# Fitting a helical minibinder to a DUF2787 domain

One aspartate had an unusual double role at this site: set on a strand of the target, it paired with a binder lysine while hydrogen-bonding to a binder tyrosine. That target was a DUF2787 domain-containing protein from Geobacteraceae, and the binder was a 92-residue minibinder. Every structure and binding effect here was computed, and none was measured.

The target's sequence: MFLNTNNLPWLIAKELRTIIHSHISDRFTACVLTCESRLPTTGHCPAEIAIDTDGTIIFIASFPDTAASPGVTAEMSFDFVAREARYDGQGPVPLDGEQERFQAWERTFVASSLAGAYRVAVAPILELEERCE

The starting binder's sequence: PSKREMAEEARRLAEKVKRLGKEGDLEALLEEAKEIHRLLLKAIRRDPSFKKVKYRLYRYVVQAKRLIGNVPEKEKKEIPGGIYAILAEIAN

Backbone model:
Amino acid sequence: MFLNTNNLPWLIAKELRTIIHSHISDRFTACVLTCESRLPTTGHCPAEIAIDTDGTIIFIASFPDTAASPGVTAEMSFDFVAREARYDGQGPVPLDGEQERFQAWERTFVASSLAGAYRVAVAPILELEERCE
Amino acid sequence: PSKREMAEEARRLAEKVKRLGKEGDLEALLEEAKEIHRLLLKAIRRDPSFKKVKYRLYRYVVQAKRLIGNVPEKEKKEIPGGIYAILAEIAN
């Protein structure tokens, strides 16, 4: 499965694309990559990356580094379908004006991933039961 | 299925979701989301504009999963503590 970047308002880094591709499975319909920090409180913020079956990036959410796993409330999120960015304690803003914030997150996330700071779990968004027949 | 049949199924599911939401049963809501997803896939075949609605469902599903499986110990303490403090202010 190849990422579909047609809904994105700017180019994503090649390194981010490569990281996401390394985890995608054709067995999942729509899935979430859950990036858990191996070392919480060291600046490696947990993340969720939601991807549809056609490779569309639905949203990316980043969480405080105070825990290893994503919590209830994202510190920031980028919704590429609704074209909104959200930051904790604030209402949504248009995505198109938030390129710098996304790219700052992207650089940090890529650096953390390359340093081996994450454990990545991939799960379907909706669990569809498959019969063994 | 016809547009009328899909609309009738959507209304039936909406009433069920309303009841489950009042009960706070997020796991039952996630189970119903599978049926809603199947209906949305049929709706997308007739009208591709429903693809955005499917993505709104996915966002709610992920949010519900965060609430079910990931109540951090900090938030477990902060919410009851915050409510207790409010009640203490009222009592004074």

The binder's third helix made most of the contacts, running from an acidic patch at target Asp52 and Asp54, across hydrophobic strands, to a loop around target Val72. A script chose the substitutions, always in the binder, and each trial was compared with the incumbent, the best design so far.

## The acidic patch

The first trial was Tyr55His. The tyrosine had hydrogen-bonded to target Asp52 and rested against that residue, Ile58 and Val81. The substitution was predicted to be roughly neutral for binding, and the starting design stayed. Histidine kept the hydrogen bond and the hydrophobic contacts, so a smaller ring apparently did much the same job.

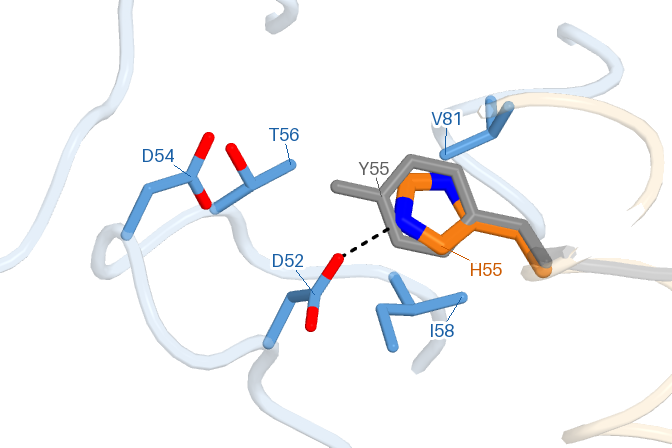
Tyr55His, with the old side chain gray, the new one orange, and target residues including Asp52, Ile58 and Val81 blue. The close-ups each come from a single predicted structure, whose polar contacts are dashed; the text counts only contacts that most of the models share.

Next, Tyr55Asn came with Lys34Thr and Leu67His. Binder Lys34 had hydrogen-bonded to the backbone of target Glu127, and binder Leu67 had leaned on target Val72. In this model, the trio appeared to leave the binder worse at binding, and it was dropped. His67 found the backbone of target Gly71, but the hydrogen bonds from positions 34 and 55 vanished, as did binder Lys51's salt bridge to target Asp54. Those losses may have outweighed the gain.

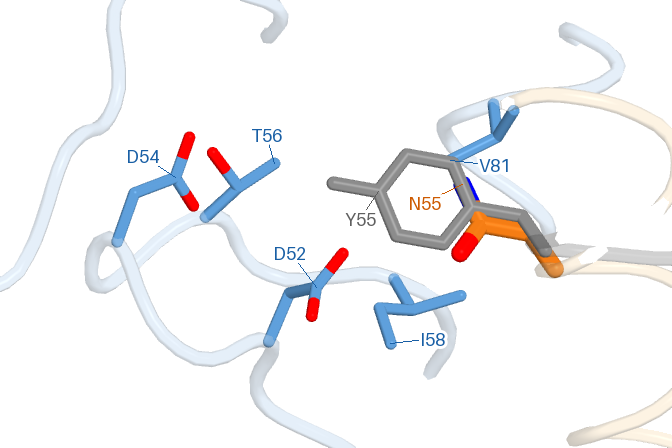
Tyr55Asn beside target Asp52, Asp54, Ile58 and Val81.

Lys54Tyr replaced the lysine paired with target Asp52. When introduced into this binder, it severely impaired predicted binding and was discarded. The variant had no reliable placement on the target, suggesting that the charge pair helped to anchor the helix.

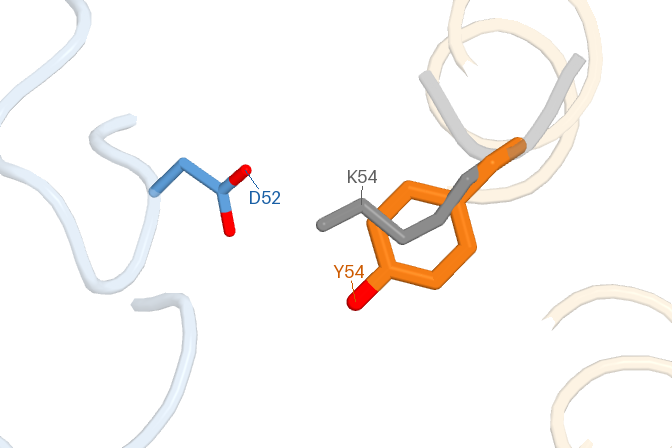
Lys54Tyr beside target Asp52.

## The flanking loops

Arg66Thr shortened a side chain that had formed a salt bridge with target Glu48 and lain against target Phe63 and Val72. Think of it as a large downgrade to modelled binding; the incumbent stood. Threonine touched only target Gly71, presumably lacking both the reach and the charge to replace arginine.

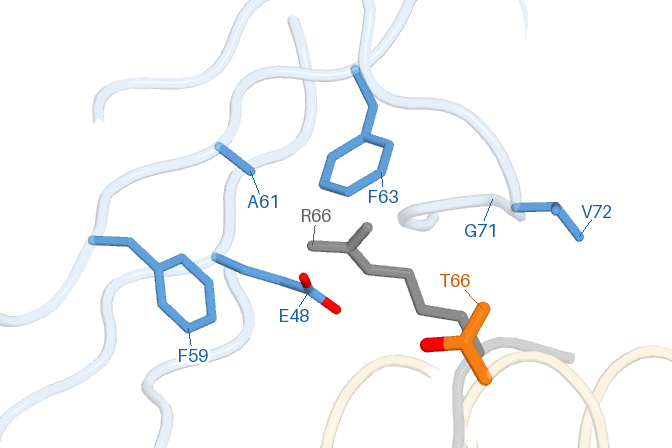
Arg66Thr among target Glu48, Phe63, Gly71 and Val72.

On the second helix, His37Met changed a residue resting on target Leu126. For predicted binding, it was harmful, and it was not kept. Methionine touched target Leu128 as well, and binder Ala33 met target Leu126. However, binder Lys51 lost target Asp54 and binder Tyr58 lost target Ile58, so extra local packing may have disturbed the fit elsewhere.

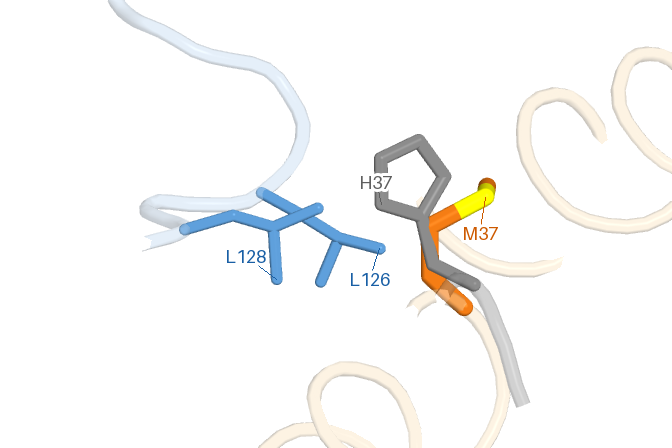
His37Met beside target Leu126 and Leu128.

His37Phe and Arg66Tyr revisited those positions, together with Glu75Tyr, where the glutamate had only grazed target Val72. The combination was computed to be highly unfavorable for binding and was set aside. No trustworthy binding arrangement emerged. Losing the arginine was a plausible cause, given the threonine result, but the effects could not be separated.

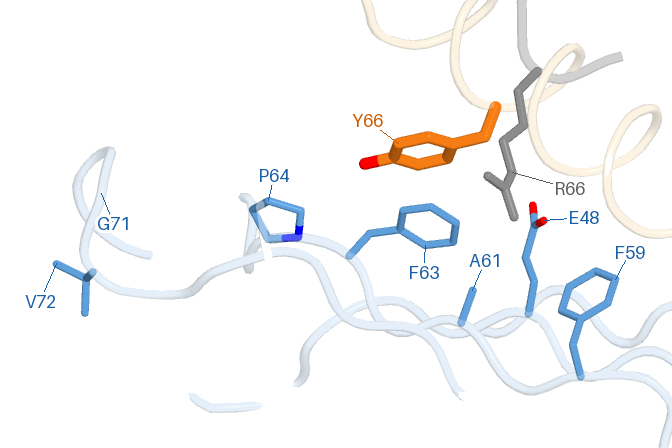
Arg66Tyr among target Glu48, Phe63 and Val72.

## Exposed backbone and acidic side chains

Tyr55Asp, Lys65Glu and Asn70Leu each replaced a hydrogen-bonding residue. The tyrosine had engaged target Asp52, the lysine the backbone of target Pro124 and Ile125, and the asparagine that of target Pro70. In this model, the set appeared to leave the binder far worse at binding, and the incumbent remained. The complex could not be modelled with confidence. Lost hydrogen bonds and added negative charge may both have contributed.

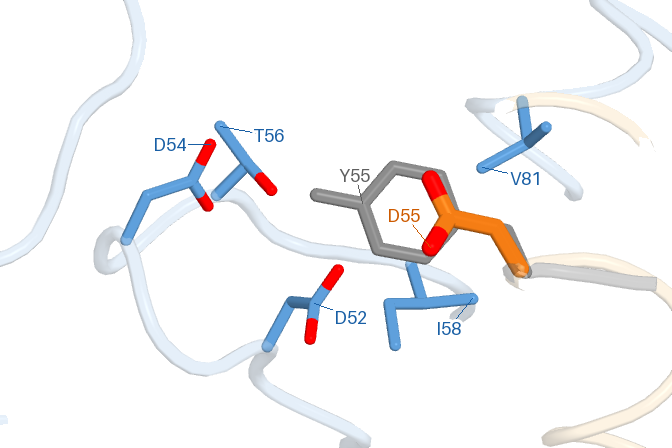
Tyr55Asp beside target Asp52, Asp54 and Thr56.

Lys65Leu then altered just the lysine that reached the backbone of target Pro124 and Ile125. Introduced alone, it sharply impaired predicted binding and was rejected. Leucine merely brushed those residues, although binder Arg66 gained a hydrogen bond to the backbone of target Val72. Backbone carbonyls accept hydrogen bonds, and leucine's inability to donate one from its side chain probably mattered.

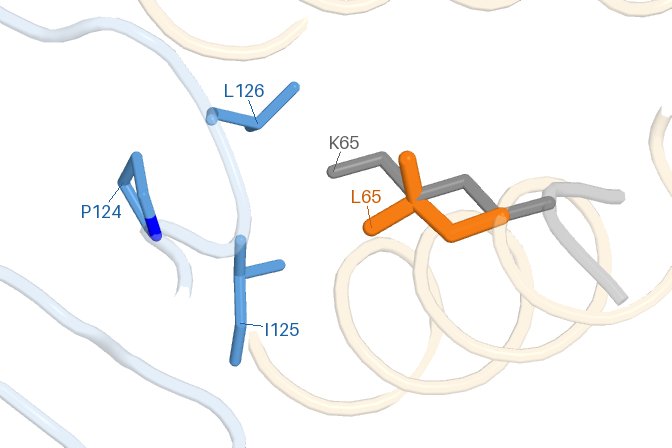
Lys65Leu beside target Pro124, Ile125 and Leu126.

Tyr55Glu exchanged the ring lying against target Asp52, Ile58 and Val81 for a flexible acid. Think of it as an upgrade to predicted binding; this variant became the incumbent. Glutamate kept the packing, though it sat near the like charges of target Asp52 and Asp54, and binder Lys65 lost its bond to target Pro124. Meanwhile, binder Lys51 gained a salt bridge to target Asp52 and a hydrogen bond to target Thr56. Lying one helical turn away, the glutamate may have steered that lysine into place.

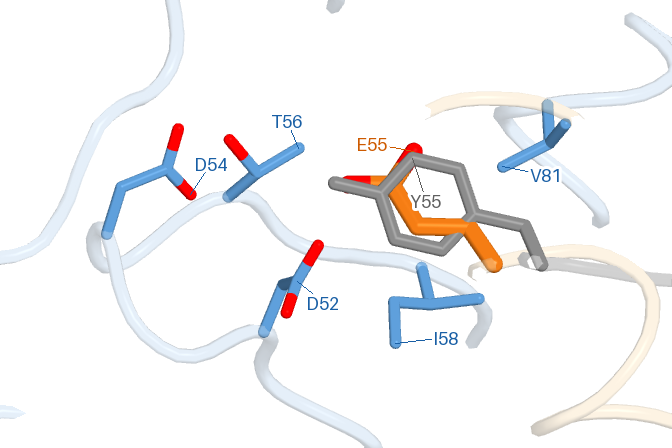
Tyr55Glu among target Asp52, Asp54, Thr56, Ile58 and Val81.

Arg59Phe removed an arginine that touched target Phe59 and paired with target Asp79, but also sat near target Arg86. For modelled binding, it was essentially inconsequential, so arginine stayed. The new ring still met target Phe59, and binder Lys34 regained its bond to the backbone of target Glu127. Perhaps removing an attraction and a repulsion together evened out.

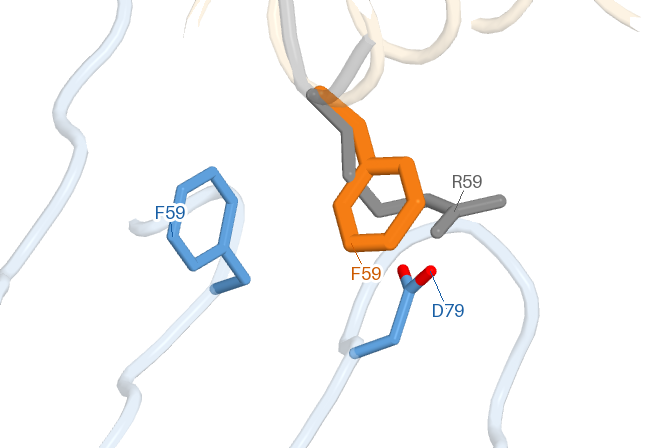
Arg59Phe beside target Phe59 and Asp79.

## The rim and beyond

Pro1Ser, Ile68Leu and Glu75Ser arrived together. Of the old residues, only the glutamate had even a light contact, with target Thr73. The set was predicted to be favorable for binding and was carried forward. None of the new residues held onto the target, but binder Arg66 now packed against target Glu48, and binder Arg59 no longer lay close to target Arg86. The benefit was probably indirect, and no single substitution could claim it.

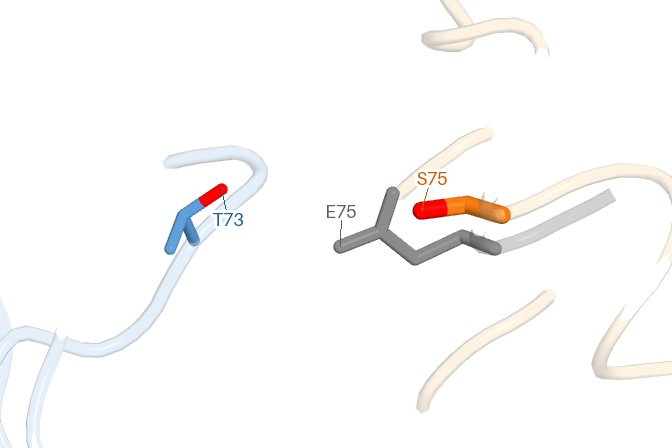
Glu75Ser near target Thr73.

Gln63Met, Val71Ala and Lys77Glu changed residues with no lasting target contact. In this model, they appeared to leave the binder about as good at binding as before, and they were not adopted. The replacements also stayed clear of the target. Binder Arg66 traded packing against target Glu48 for contacts with target Gly71 and Val72, possibly an even exchange.

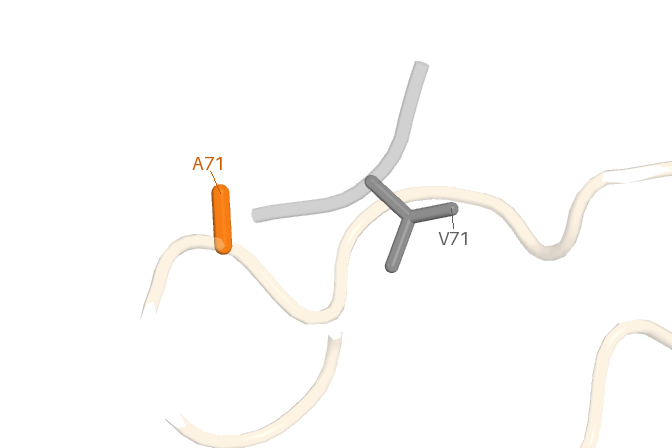
Val71Ala, with the old binder superimposed on the new pose and no target residue near enough to draw.

## The hydrophobic center and its charged border

Leu30Gln, Lys52Asp and Tyr58Asn came next. The leucine had skimmed target Leu126, the lysine had touched target Val81, and the tyrosine had nestled among target Ala30, Ile58, Ile125 and Leu126. Introduced together, they greatly impaired computed binding and were abandoned. No dependable pose remained. Removing a large ring from that hydrophobic cluster was a likely cost, though this trial did not isolate it.

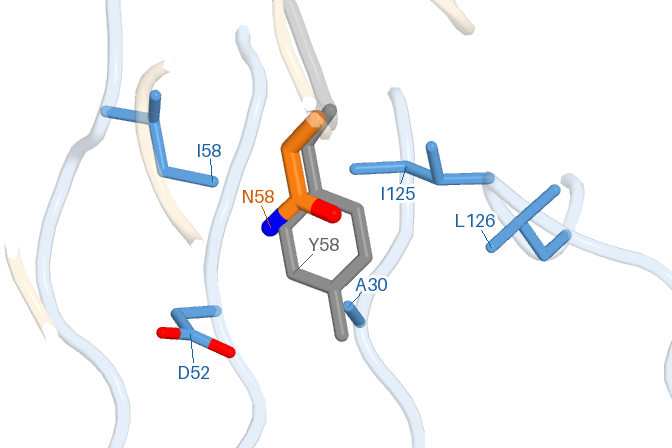
Tyr58Asn, overlaid on the earlier design's pose, among target Ala30, Ile58, Ile125 and Leu126.

Glu55Val took away the acid that sat near target Asp52 and Asp54 while touching target Ile58 and Val81. Think of it as a downgrade to expected binding; glutamate stayed. Valine preserved the hydrophobic contacts, but binder Lys51 lost its links to target Asp52, Asp54 and Thr56. That supported the idea that glutamate helped by positioning the lysine.

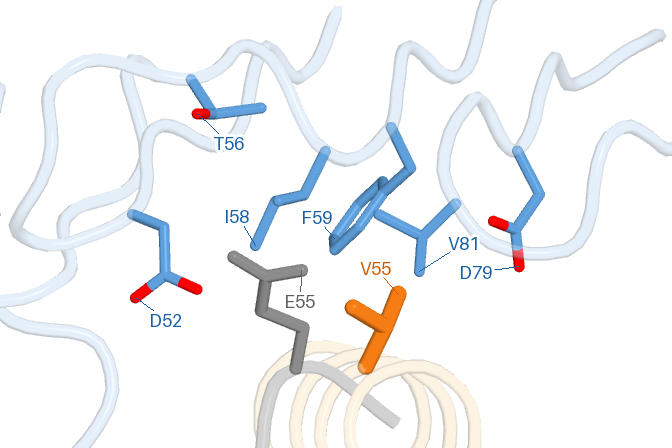
Glu55Val beside target Asp52, Thr56, Ile58 and Val81.

Arg45Lys, Val71Ala and Pro80Gly all fell at positions without a steady hold on the target. For predicted binding, the combination was beneficial, and it became the incumbent. The new residues made no persistent contacts either, while binder Arg59 returned to the vicinity of target Arg86 and binder Arg66 lost its packing against target Glu48. The contacts did not explain this gain.

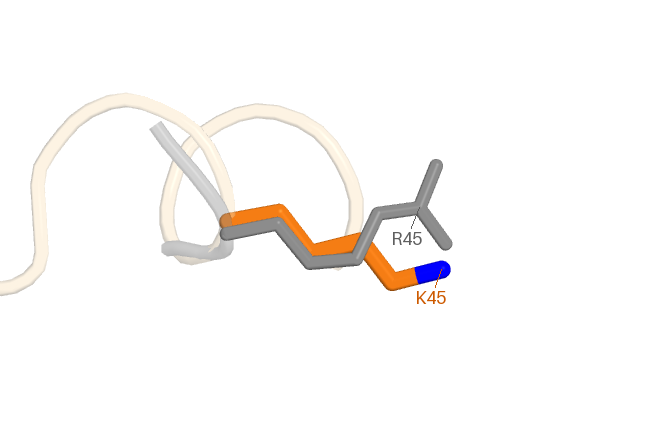
Arg45Lys, with no target residue close enough to show.

Lys51Leu and Lys54Glu replaced the lysines that between them paired with target Asp52 and Asp54, while Leu67Tyr enlarged the residue against target Val72. This set was predicted to be strongly unfavorable for binding and went no further. The binder's placement became uncertain. Removing one positive charge and reversing another beside an acidic patch offered a likely explanation, consistent with Lys54Tyr.

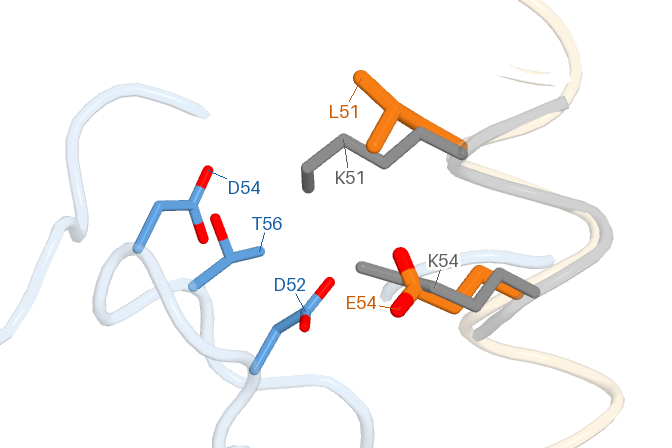
Lys51Leu and Lys54Glu, overlaid on the earlier design's pose, beside target Asp52, Asp54 and Thr56.

Lys52Arg, Tyr58Phe and Ser75Leu altered the lysine on target Val81, the ring in the hydrophobic cluster, and a serine with no stable contact. In this model, they appeared to leave the binder worse at binding, so the incumbent held. Arginine and phenylalanine kept their predecessors' partners, and leucine just grazed target Thr73. Such similar contacts left the decline unexplained.

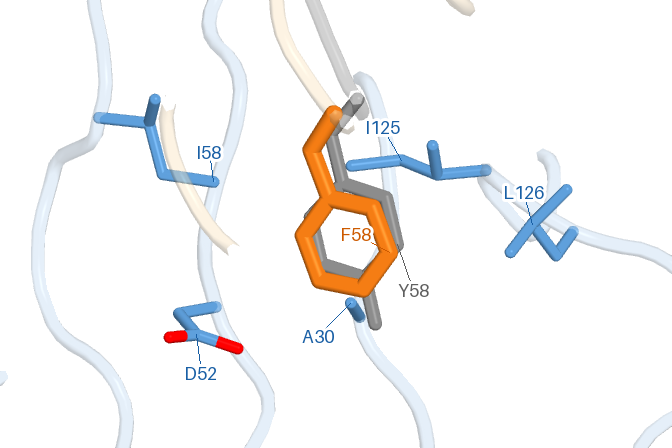
Tyr58Phe among target Ala30, Ile58, Ile125 and Leu126.

Val62Ala trimmed a side chain seated against target Val32, Phe59 and Ile125. When introduced into this binder, it impaired predicted binding, and valine was retained. Alanine reached only target Phe59, probably leaving the hydrophobic surface less well covered.

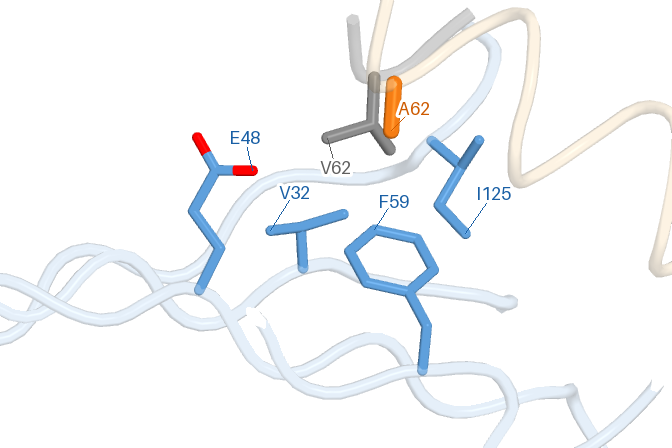
Val62Ala among target Val32, Phe59 and Ile125.

## The whole interface

The best design carried Pro1Ser, Arg45Lys, Tyr55Glu, Ile68Leu, Val71Ala, Glu75Ser and Pro80Gly. It was predicted to bind far better than the start, with a confidently modelled interface.

Its sequence: SSKREMAEEARRLAEKVKRLGKEGDLEALLEEAKEIHRLLLKAIKRDPSFKKVKERLYRYVVQAKRLLGNAPEKSKKEIGGGIYAILAEIAN

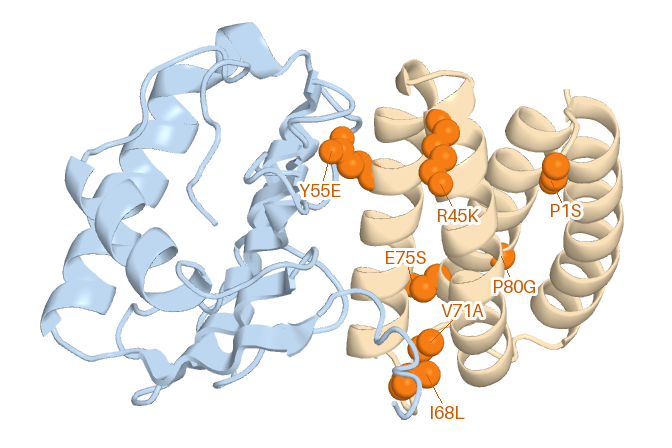
The final complex, with the target pale blue, the binder pale orange, and side chains that differ from the start as orange spheres.

So what did this target want? The predictions favored a helix with a hydrophobic middle and positive charges toward either end. In the middle, binder Tyr58, Val61 and Val62 covered the surface around target Ile58, Phe59, Ile125 and Leu126, with binder His37 alongside. At one end, binder Lys51 and Lys54 met the target's aspartates, and glutamate fared best of the residues tried at position 55, despite its charge. At the other, the predictions favored long, positive hydrogen-bond donors: binder Lys65 for the backbone of target Ile125, and binder Arg66 for target Glu48 and the nearby loop.

Binder position 59 tolerated an aromatic ring, and some combinations away from the interface helped for unclear reasons. The predictions argued against removing those lysines or Arg66, shrinking the central hydrophobic side chains, or accepting extra packing at the expense of a salt bridge to the acidic patch.